# A nanobody against the biofilm growth-associated repressor

The nanobody covers a mostly helical surface of the bacterial biofilm growth-associated repressor. One part of this surface presents glutamates among small and hydrophobic side chains, and the adjoining part offers a largely nonpolar patch of proline, cysteine, methionine and alanine.

Target sequence: MTRPSSVRKARTQVLKAMAHPSRLLILETLAEGERCVCDLQKLVGSDLSTVSKHLSLMRRAGLLEDRRQGLQVFYRLRVPCVMSFFACVDAVRDEGPPVQLVVSRRRA

Starting nanobody: EVQLVESGGGVVQPGGSLRLSCAASGFNFIGAFLYWYRQAAGIERELIARIFSNGYISYVDSVKGRFTISRDNSENTMYLQMNSLRAEDTGLYYCAALIYDPARNELIKYWGQGTLVTVSS

Folding the sequences together gives this model.
Amino acid sequence: MTRPSSVRKARTQVLKAMAHPSRLLILETLAEGERCVCDLQKLVGSDLSTVSKHLSLMRRAGLLEDRRQGLQVFYRLRVPCVMSFFACVDAVRDEGPPVQLVVSRRRA
Amino acid sequence: EVQLVESGGGVVQPGGSLRLSCAASGFNFIGAFLYWYRQAAGIERELIARIFSNGYISYVDSVKGRFTISRDNSENTMYLQMNSLRAEDTGLYYCAALIYDPARNELIKYWGQGTLVTVSS
Repeated sequence: MTRPSSVRKARTQVLKAMAHPSRLLILETLAEGERCVCDLQKLVGSDLSTVSKHLSLMRRAGLLEDRRQGLQVFYRLRVPCVMSFFACVDAVRDEGPPVQLVVSRRRA
Repeated sequence: EVQLVESGGGVVQPGGSLRLSCAASGFNFIGAFLYWYRQAAGIERELIARIFSNGYISYVDSVKGRFTISRDNSENTMYLQMNSLRAEDTGLYYCAALIYDPARNELIKYWGQGTLVTVSS
């Protein structure tokens, strides 16, 4: 049986890993498909050590997976459901129309 | 069912303008990542513009400053305003949407049928 406090700690760890503009940009980009570290570095506009720290933090939190191909390291999004979370977060703002939910998970 | 329907293509002189529309239905439009692609004869389909649910926008270098992507969430419609058109902009223009499918726990990209843009002197 999982204790409630350990679940809240695990949730906090994941949320903290997302809570940075560069890390959110990386997550959104990887929703489109796997990218090498070099492409992610160009995207973020930071030096390699900074980008590597972002990637490592998100991988340790379970958000990303990596694979090595020769001298290159590629990252991919491990949890595609994060896009639903972004939609929910964006609905908090007053700038768009009300979010329309598709209740398909309950029917499966 | 997911549907994406492009319109607004046509024939235009160099330097002219066109506005493409992509009418969307069958999915959560606000939560989707949206794209315009184009395909010229004999060339692979090229991403030219994207707009994410959070308002992030990017363009390929060849269209920056000339093309503007936008979305109207109340009308479930994405637009591409194309100004200062050139002969090399001729091609079939597709809209696309990346959508989370909770039943499969997957991100799936859907495509429209395309609308033809011809820039002729």

Every structure and outcome here reflects a computed view of the interface, and none is a laboratory measurement. Numbering runs sequentially along each chain and follows no antibody scheme. Each mutant is built on, and compared with, the best design so far, called the working design.

At the start, the binder's Tyr35 in CDR1 and Arg50 in CDR2 make polar contacts with target Glu32, while its Phe52 lies against that glutamate and Glu28. CDR3 covers target Ala31, Pro80, Cys81 and Met83.

## Across the CDR loops

What would you expect G31I+N54S+Y100F to do to the strength of binding? Strengthen it, according to the prediction, so this becomes the working design. In CDR1, Ile31 rests on target Ala87, which glycine only grazed. In CDR2, Ser54 keeps asparagine's hydrogen bonding to target Glu28 and also bonds through its backbone. In CDR3, Phe100 covers target Pro80 and Cys81 as tyrosine did. Binder Phe33 and Phe52 gain packing, although Ser53 loses its hydrogen bond to target Asp90. No single mutation can take the credit.

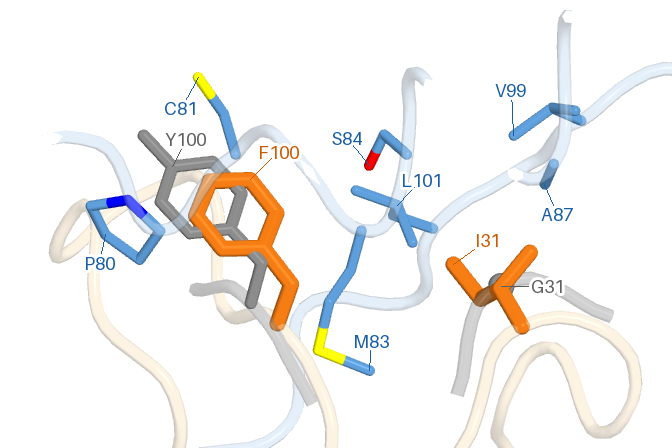
Y100F and G31I, with old side chains in gray, new ones in orange, and target residues including Pro80, Cys81 and Ala87 in blue. Here and below, any dashes link polar atoms that lie close in one sampled model; only those that persist from model to model count as bonds in the text.

How does Y35W+L98F+I108L affect affinity? Predicted affinity falls steeply. The mutant has no reliable placement on the target, so its contacts cannot be read. Binder Tyr35 and Leu98 both sat against target Glu32, while Ile108 in CDR3 made no lasting contact. Larger rings may crowd the glutamate.

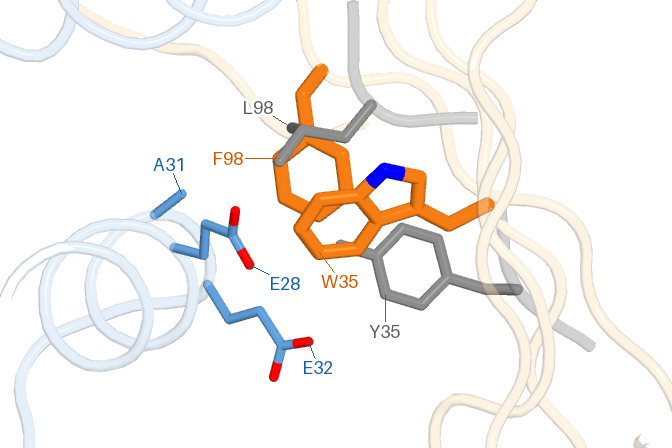
Y35W and L98F with target Glu28, Ala31 and Glu32.

Is it true that the L107N mutant binds more poorly than the working design? No, it is predicted to bind more strongly, and it is carried forward. This CDR3 leucine lay against target Ala31, Pro80 and Met83. Asparagine stays against Met83 and hydrogen-bonds to the backbone of Ala31. Pairing with the target's main chain may be worth more here than nonpolar coverage, even though binder Ser54 gives up its backbone bond.

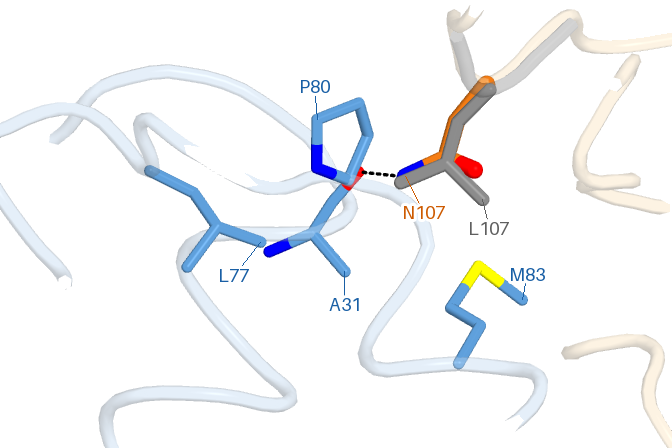
L107N with target Ala31, Leu77, Pro80 and Met83.

## The glutamates and the edges of the site

Is binding preserved in R50K+F52R+S53H? No, predicted binding is reduced. Within CDR2, Lys50 keeps the salt bridge to target Glu32, and Arg52 replaces an aromatic contact with salt bridges to Glu28 and Glu32. Binder His53 reaches target Met83, Phe86 and Ala87, but the nanobody shifts and its Tyr56 leaves target Leu25. Added charge pairs need not help, perhaps because burying charges strips away their water.

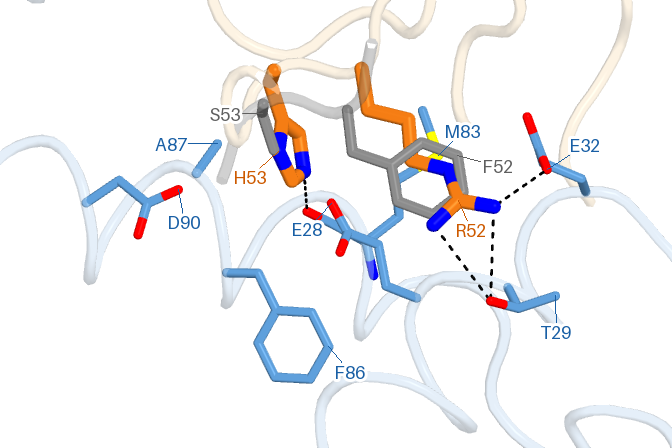
F52R and S53H with target Glu28, Thr29, Glu32, Met83, Phe86 and Ala87.

Would N28Y+N107Q make the binder worse or better? Worse, in the prediction. Tyr28 in CDR1 settles on target Val99, which asparagine only brushed. Binder Gln107 touches target Ala31 but loses the backbone hydrogen bond and the Met83 contact. Glutamine's extra methylene may misplace the amide, though the two mutations are not separated.

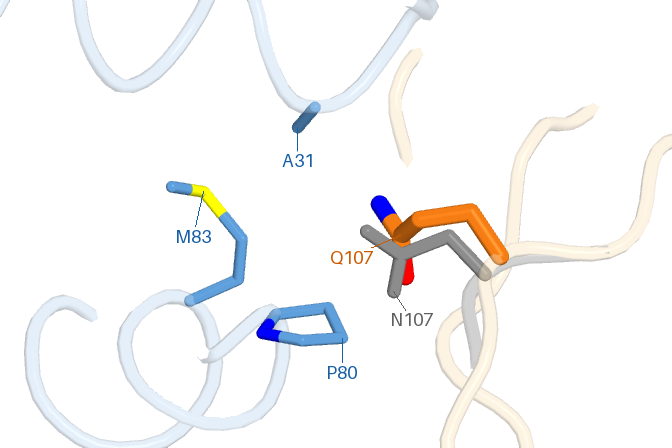
N107Q with target Ala31, Pro80 and Met83.

Does N28I+Y35L make the binder stick better? No, modelled binding is much worse. Binder position 28 stays peripheral, skimming target Gln100. Its CDR1 neighbor Leu35 hardly reaches target Glu32, where tyrosine supplied both packing and a hydrogen bond. Losing that ring and hydroxyl is the likelier cause.

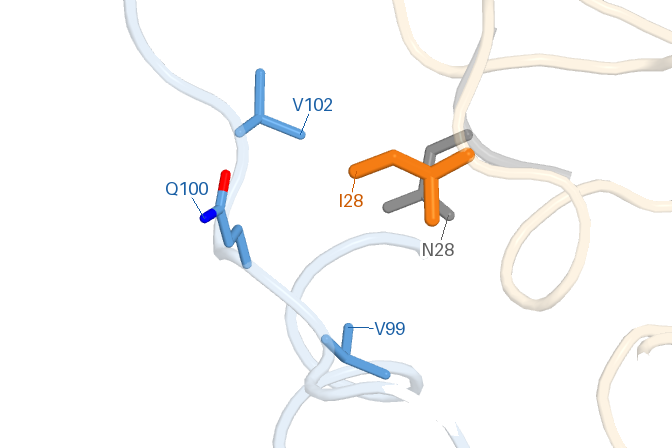
N28I with target Val99, Gln100 and Val102.

## Around the target's Pro80 and Met83

What should F100Y do to binding, if anything? Probably nothing: the prediction is about level, and Phe100 stays. The binder shifts, but either ring covers target Pro80 and Cys81, suggesting that the hydroxyl adds little on this nonpolar patch.

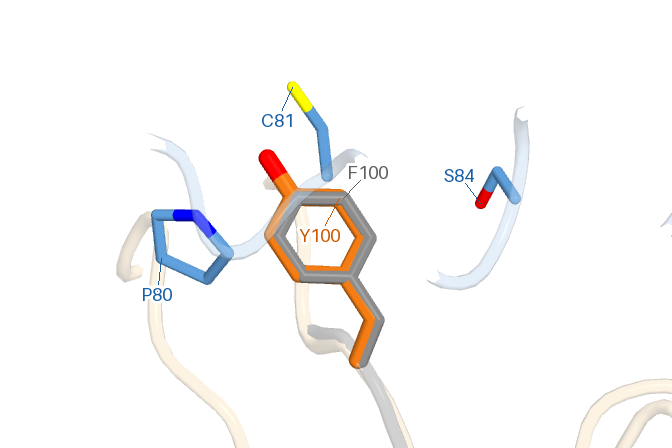
F100Y with target Pro80, Cys81 and Ser84, the old binder laid onto the new pose.

What effect does I31G+F33S have on affinity? Computed affinity increases, and this becomes the working design. CDR1 gives up packing, since Ile31 lay on target Ala87 and Phe33 on target Glu28, Ala31 and Met83, whereas the replacements make only glancing contact. The binder then repositions. Its Phe52 gains target Leu25, its Leu98 gains Ala31, and its Asn107 switches from the backbone of Ala31 to that of Pro80. A less bulky CDR1 may let the other loops seat better.

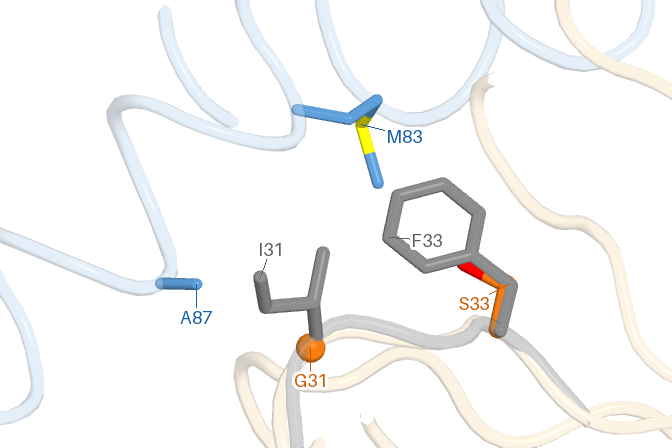
I31G and F33S with target Met83 and Ala87, the old binder laid onto the new pose.

Is it true that the L98F mutant binds more poorly than the working design? Yes, by a wide margin in the prediction. Leucine in CDR3 fitted against target Ala31 and Glu32, but phenylalanine retains only Glu32. The binder moves, and its Asn107 loses the bond to target Pro80. The ring seems too bulky for this spot, which also fits the earlier mutant containing L98F.

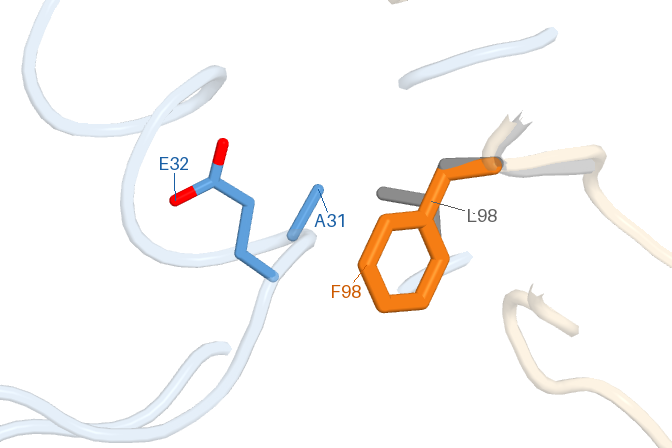
L98F with target Ala31 and Glu32.

Does binding hold up in S33V+N105W? No, it is predicted to weaken. Binder Val33, like serine, scarcely meets the target. Trp105 in CDR3 spreads over target Val79, Pro80 and Cys81, where asparagine only grazed Pro80. The binder shifts, and its Asn107 bond returns from target Pro80 to Ala31. The added packing may come at the cost of a better seating.

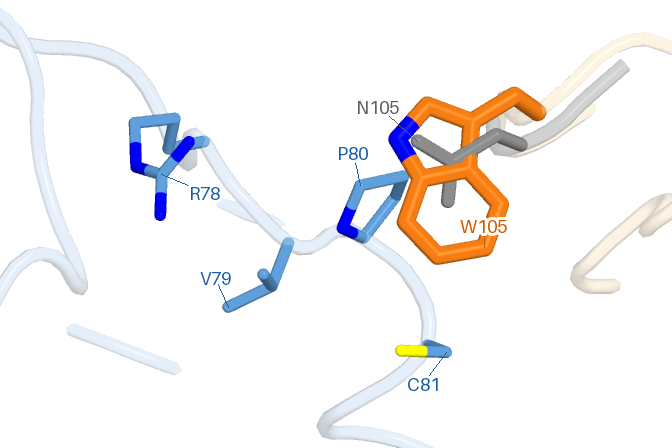
N105W with target Arg78, Val79, Pro80 and Cys81.

## The acidic helix and its neighboring patch

Would Y35N+Y56G leave the binder worse off or better? Far worse, as computed, with no dependable bound structure. The mutations remove binder Tyr35 from target Glu32 and binder Tyr56 from target Leu25 and Leu43. Asparagine probably lacks tyrosine's reach, and glycine has no side chain to cover the leucines.

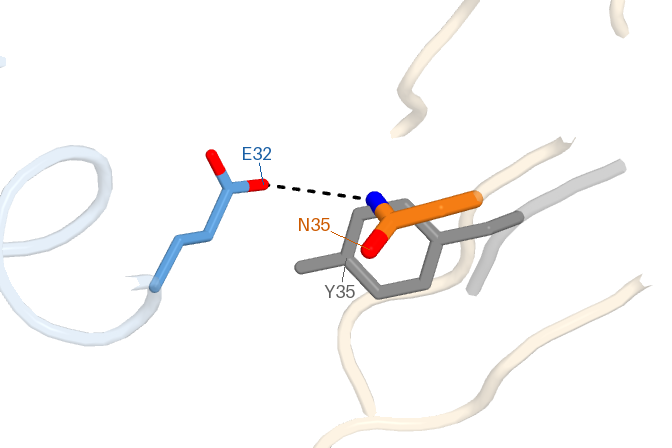
Y35N with target Glu32.

Does G31D+S33T+S54T tighten the binder's grip? No, predicted binding is far weaker, and the mutant's position is uncertain. Binder Gly31 and Ser33 made only faint contact near target Met83, while its Ser54 hydrogen-bonded to Glu28. Added charge or branching may fit poorly, but there are no new contacts to settle the cause.

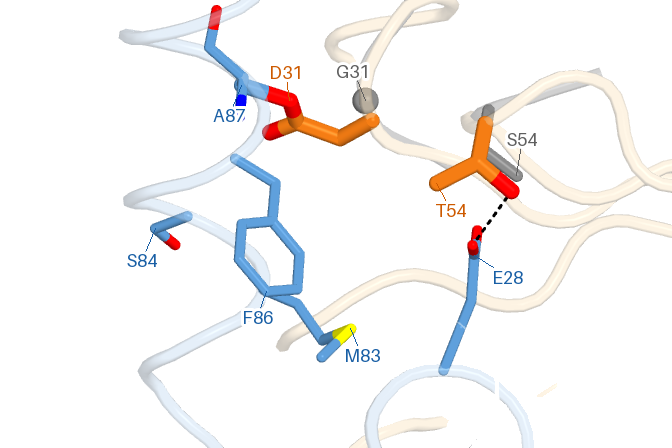
G31D and S54T with target Glu28, Met83, Phe86 and Ala87.

What would you expect from G31I+E106Q+N107L? The prediction is weaker binding. Binder Ile31 regains target Ala87, and Gln106 in CDR3 loses a faint contact with target Pro80. As the binder shifts, its Leu107 trades the backbone hydrogen bond for packing against target Ala31, Pro80 and Met83. That trade is a plausible cause, since asparagine outranked leucine when changed alone.

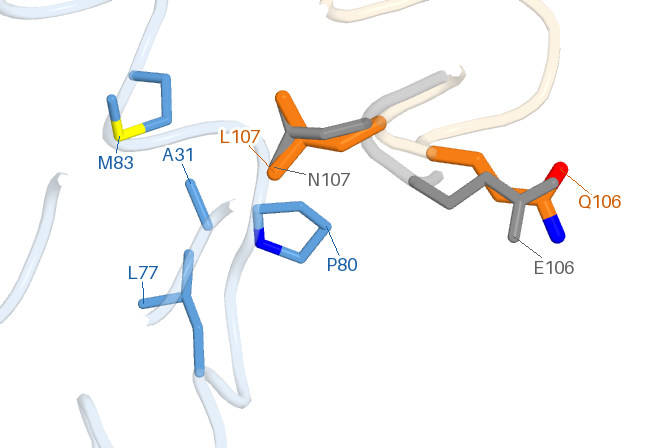
N107L and E106Q with target Ala31, Leu77, Pro80 and Met83.

How does F100Y affect affinity now that CDR1 is slimmer? It has no discernible effect on predicted affinity, so the working design is unchanged. Once again the binder shifts while its ring remains on target Pro80 and Cys81.

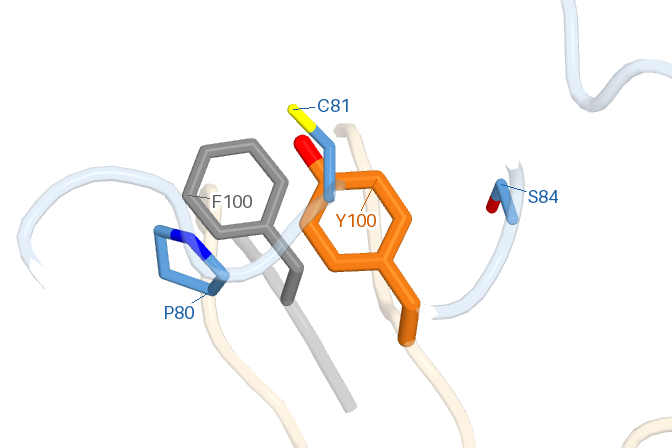
F100Y with target Pro80, Cys81 and Ser84.

Is it true that the F52N mutant binds more poorly? Yes, modelled binding drops sharply. The CDR2 phenylalanine spanned target Leu25, Glu28, Thr29 and Glu32, whereas asparagine contacts only Glu28. Binder Asn52 and Ser53 both hydrogen-bond to that glutamate in a shifted pose, but these bonds apparently cannot replace a broad ring lying along the helix.

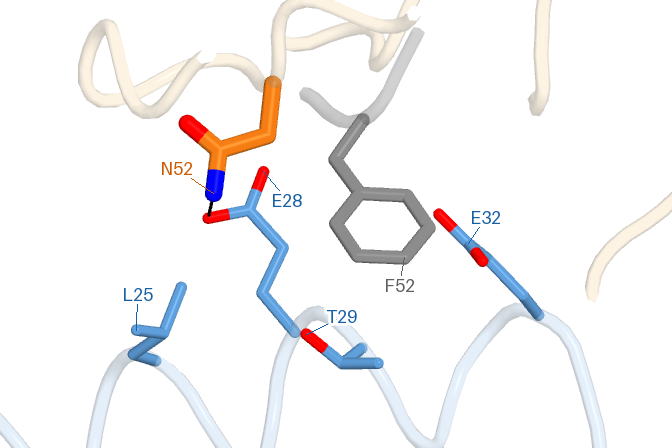
F52N with target Leu25, Glu28, Thr29 and Glu32.

Is binding preserved in N28L+R50L+Y56P? No, it is greatly reduced in the prediction, and no trustworthy pose emerges. Binder Asn28 only skimmed target Ala87. In CDR2, leucine cannot make Arg50's salt bridge to target Glu32, and proline removes the ring that covered target Leu25 and Leu43 while constraining the backbone. Either CDR2 mutation could contribute.

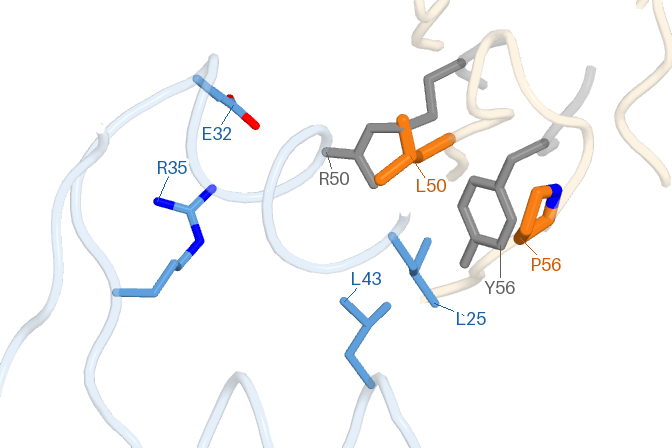
Y56P and R50L with target Leu25, Glu32, Arg35 and Leu43.

## The whole interface

The best design in the series is the working design reached with I31G+F33S. It differs from the start by F33S+N54S+Y100F+L107N and ranks far above it, with moderate confidence in its predicted interface.

Final nanobody: EVQLVESGGGVVQPGGSLRLSCAASGFNFIGASLYWYRQAAGIERELIARIFSSGYISYVDSVKGRFTISRDNSENTMYLQMNSLRAEDTGLYYCAALIFDPARNENIKYWGQGTLVTVSS

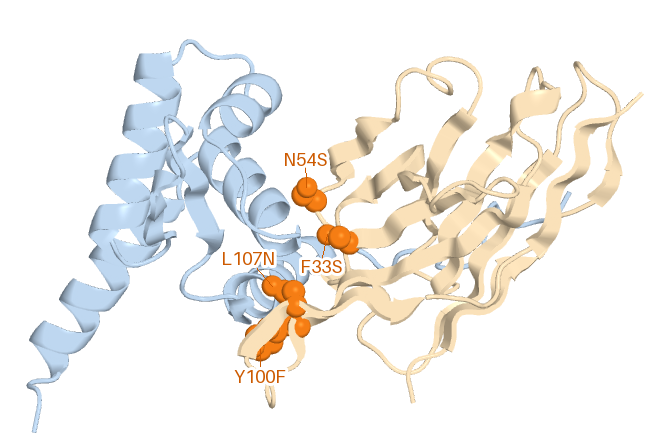
The final complex, with the target in pale blue, the binder in pale orange and side chains that differ from the start as orange spheres.

Along the target's acidic helix, the predictions favor aromatic coverage with well-placed polar groups. Binder Phe52 lies along the helix, and its Leu98 fits against target Ala31 and Glu32, each supported by a single mutation. Binder Tyr35 and Arg50 hold target Glu32, its Ser54 bonds to Glu28, and its Tyr56 covers Leu25 and Leu43, though the evidence for these comes from combined mutations.

Around target Pro80, the predictions favor a ring at binder position 100, either phenylalanine or tyrosine, and asparagine at 107 to bond with the target's backbone. They also prefer small side chains at binder positions 31 and 33, taken together. They disfavor a bulky ring at 98, a small polar residue at 52, and combinations that remove Tyr35, Arg50 or Tyr56. Extra salt bridges or packing are not enough to recommend a mutant, especially when other contacts move to accommodate them.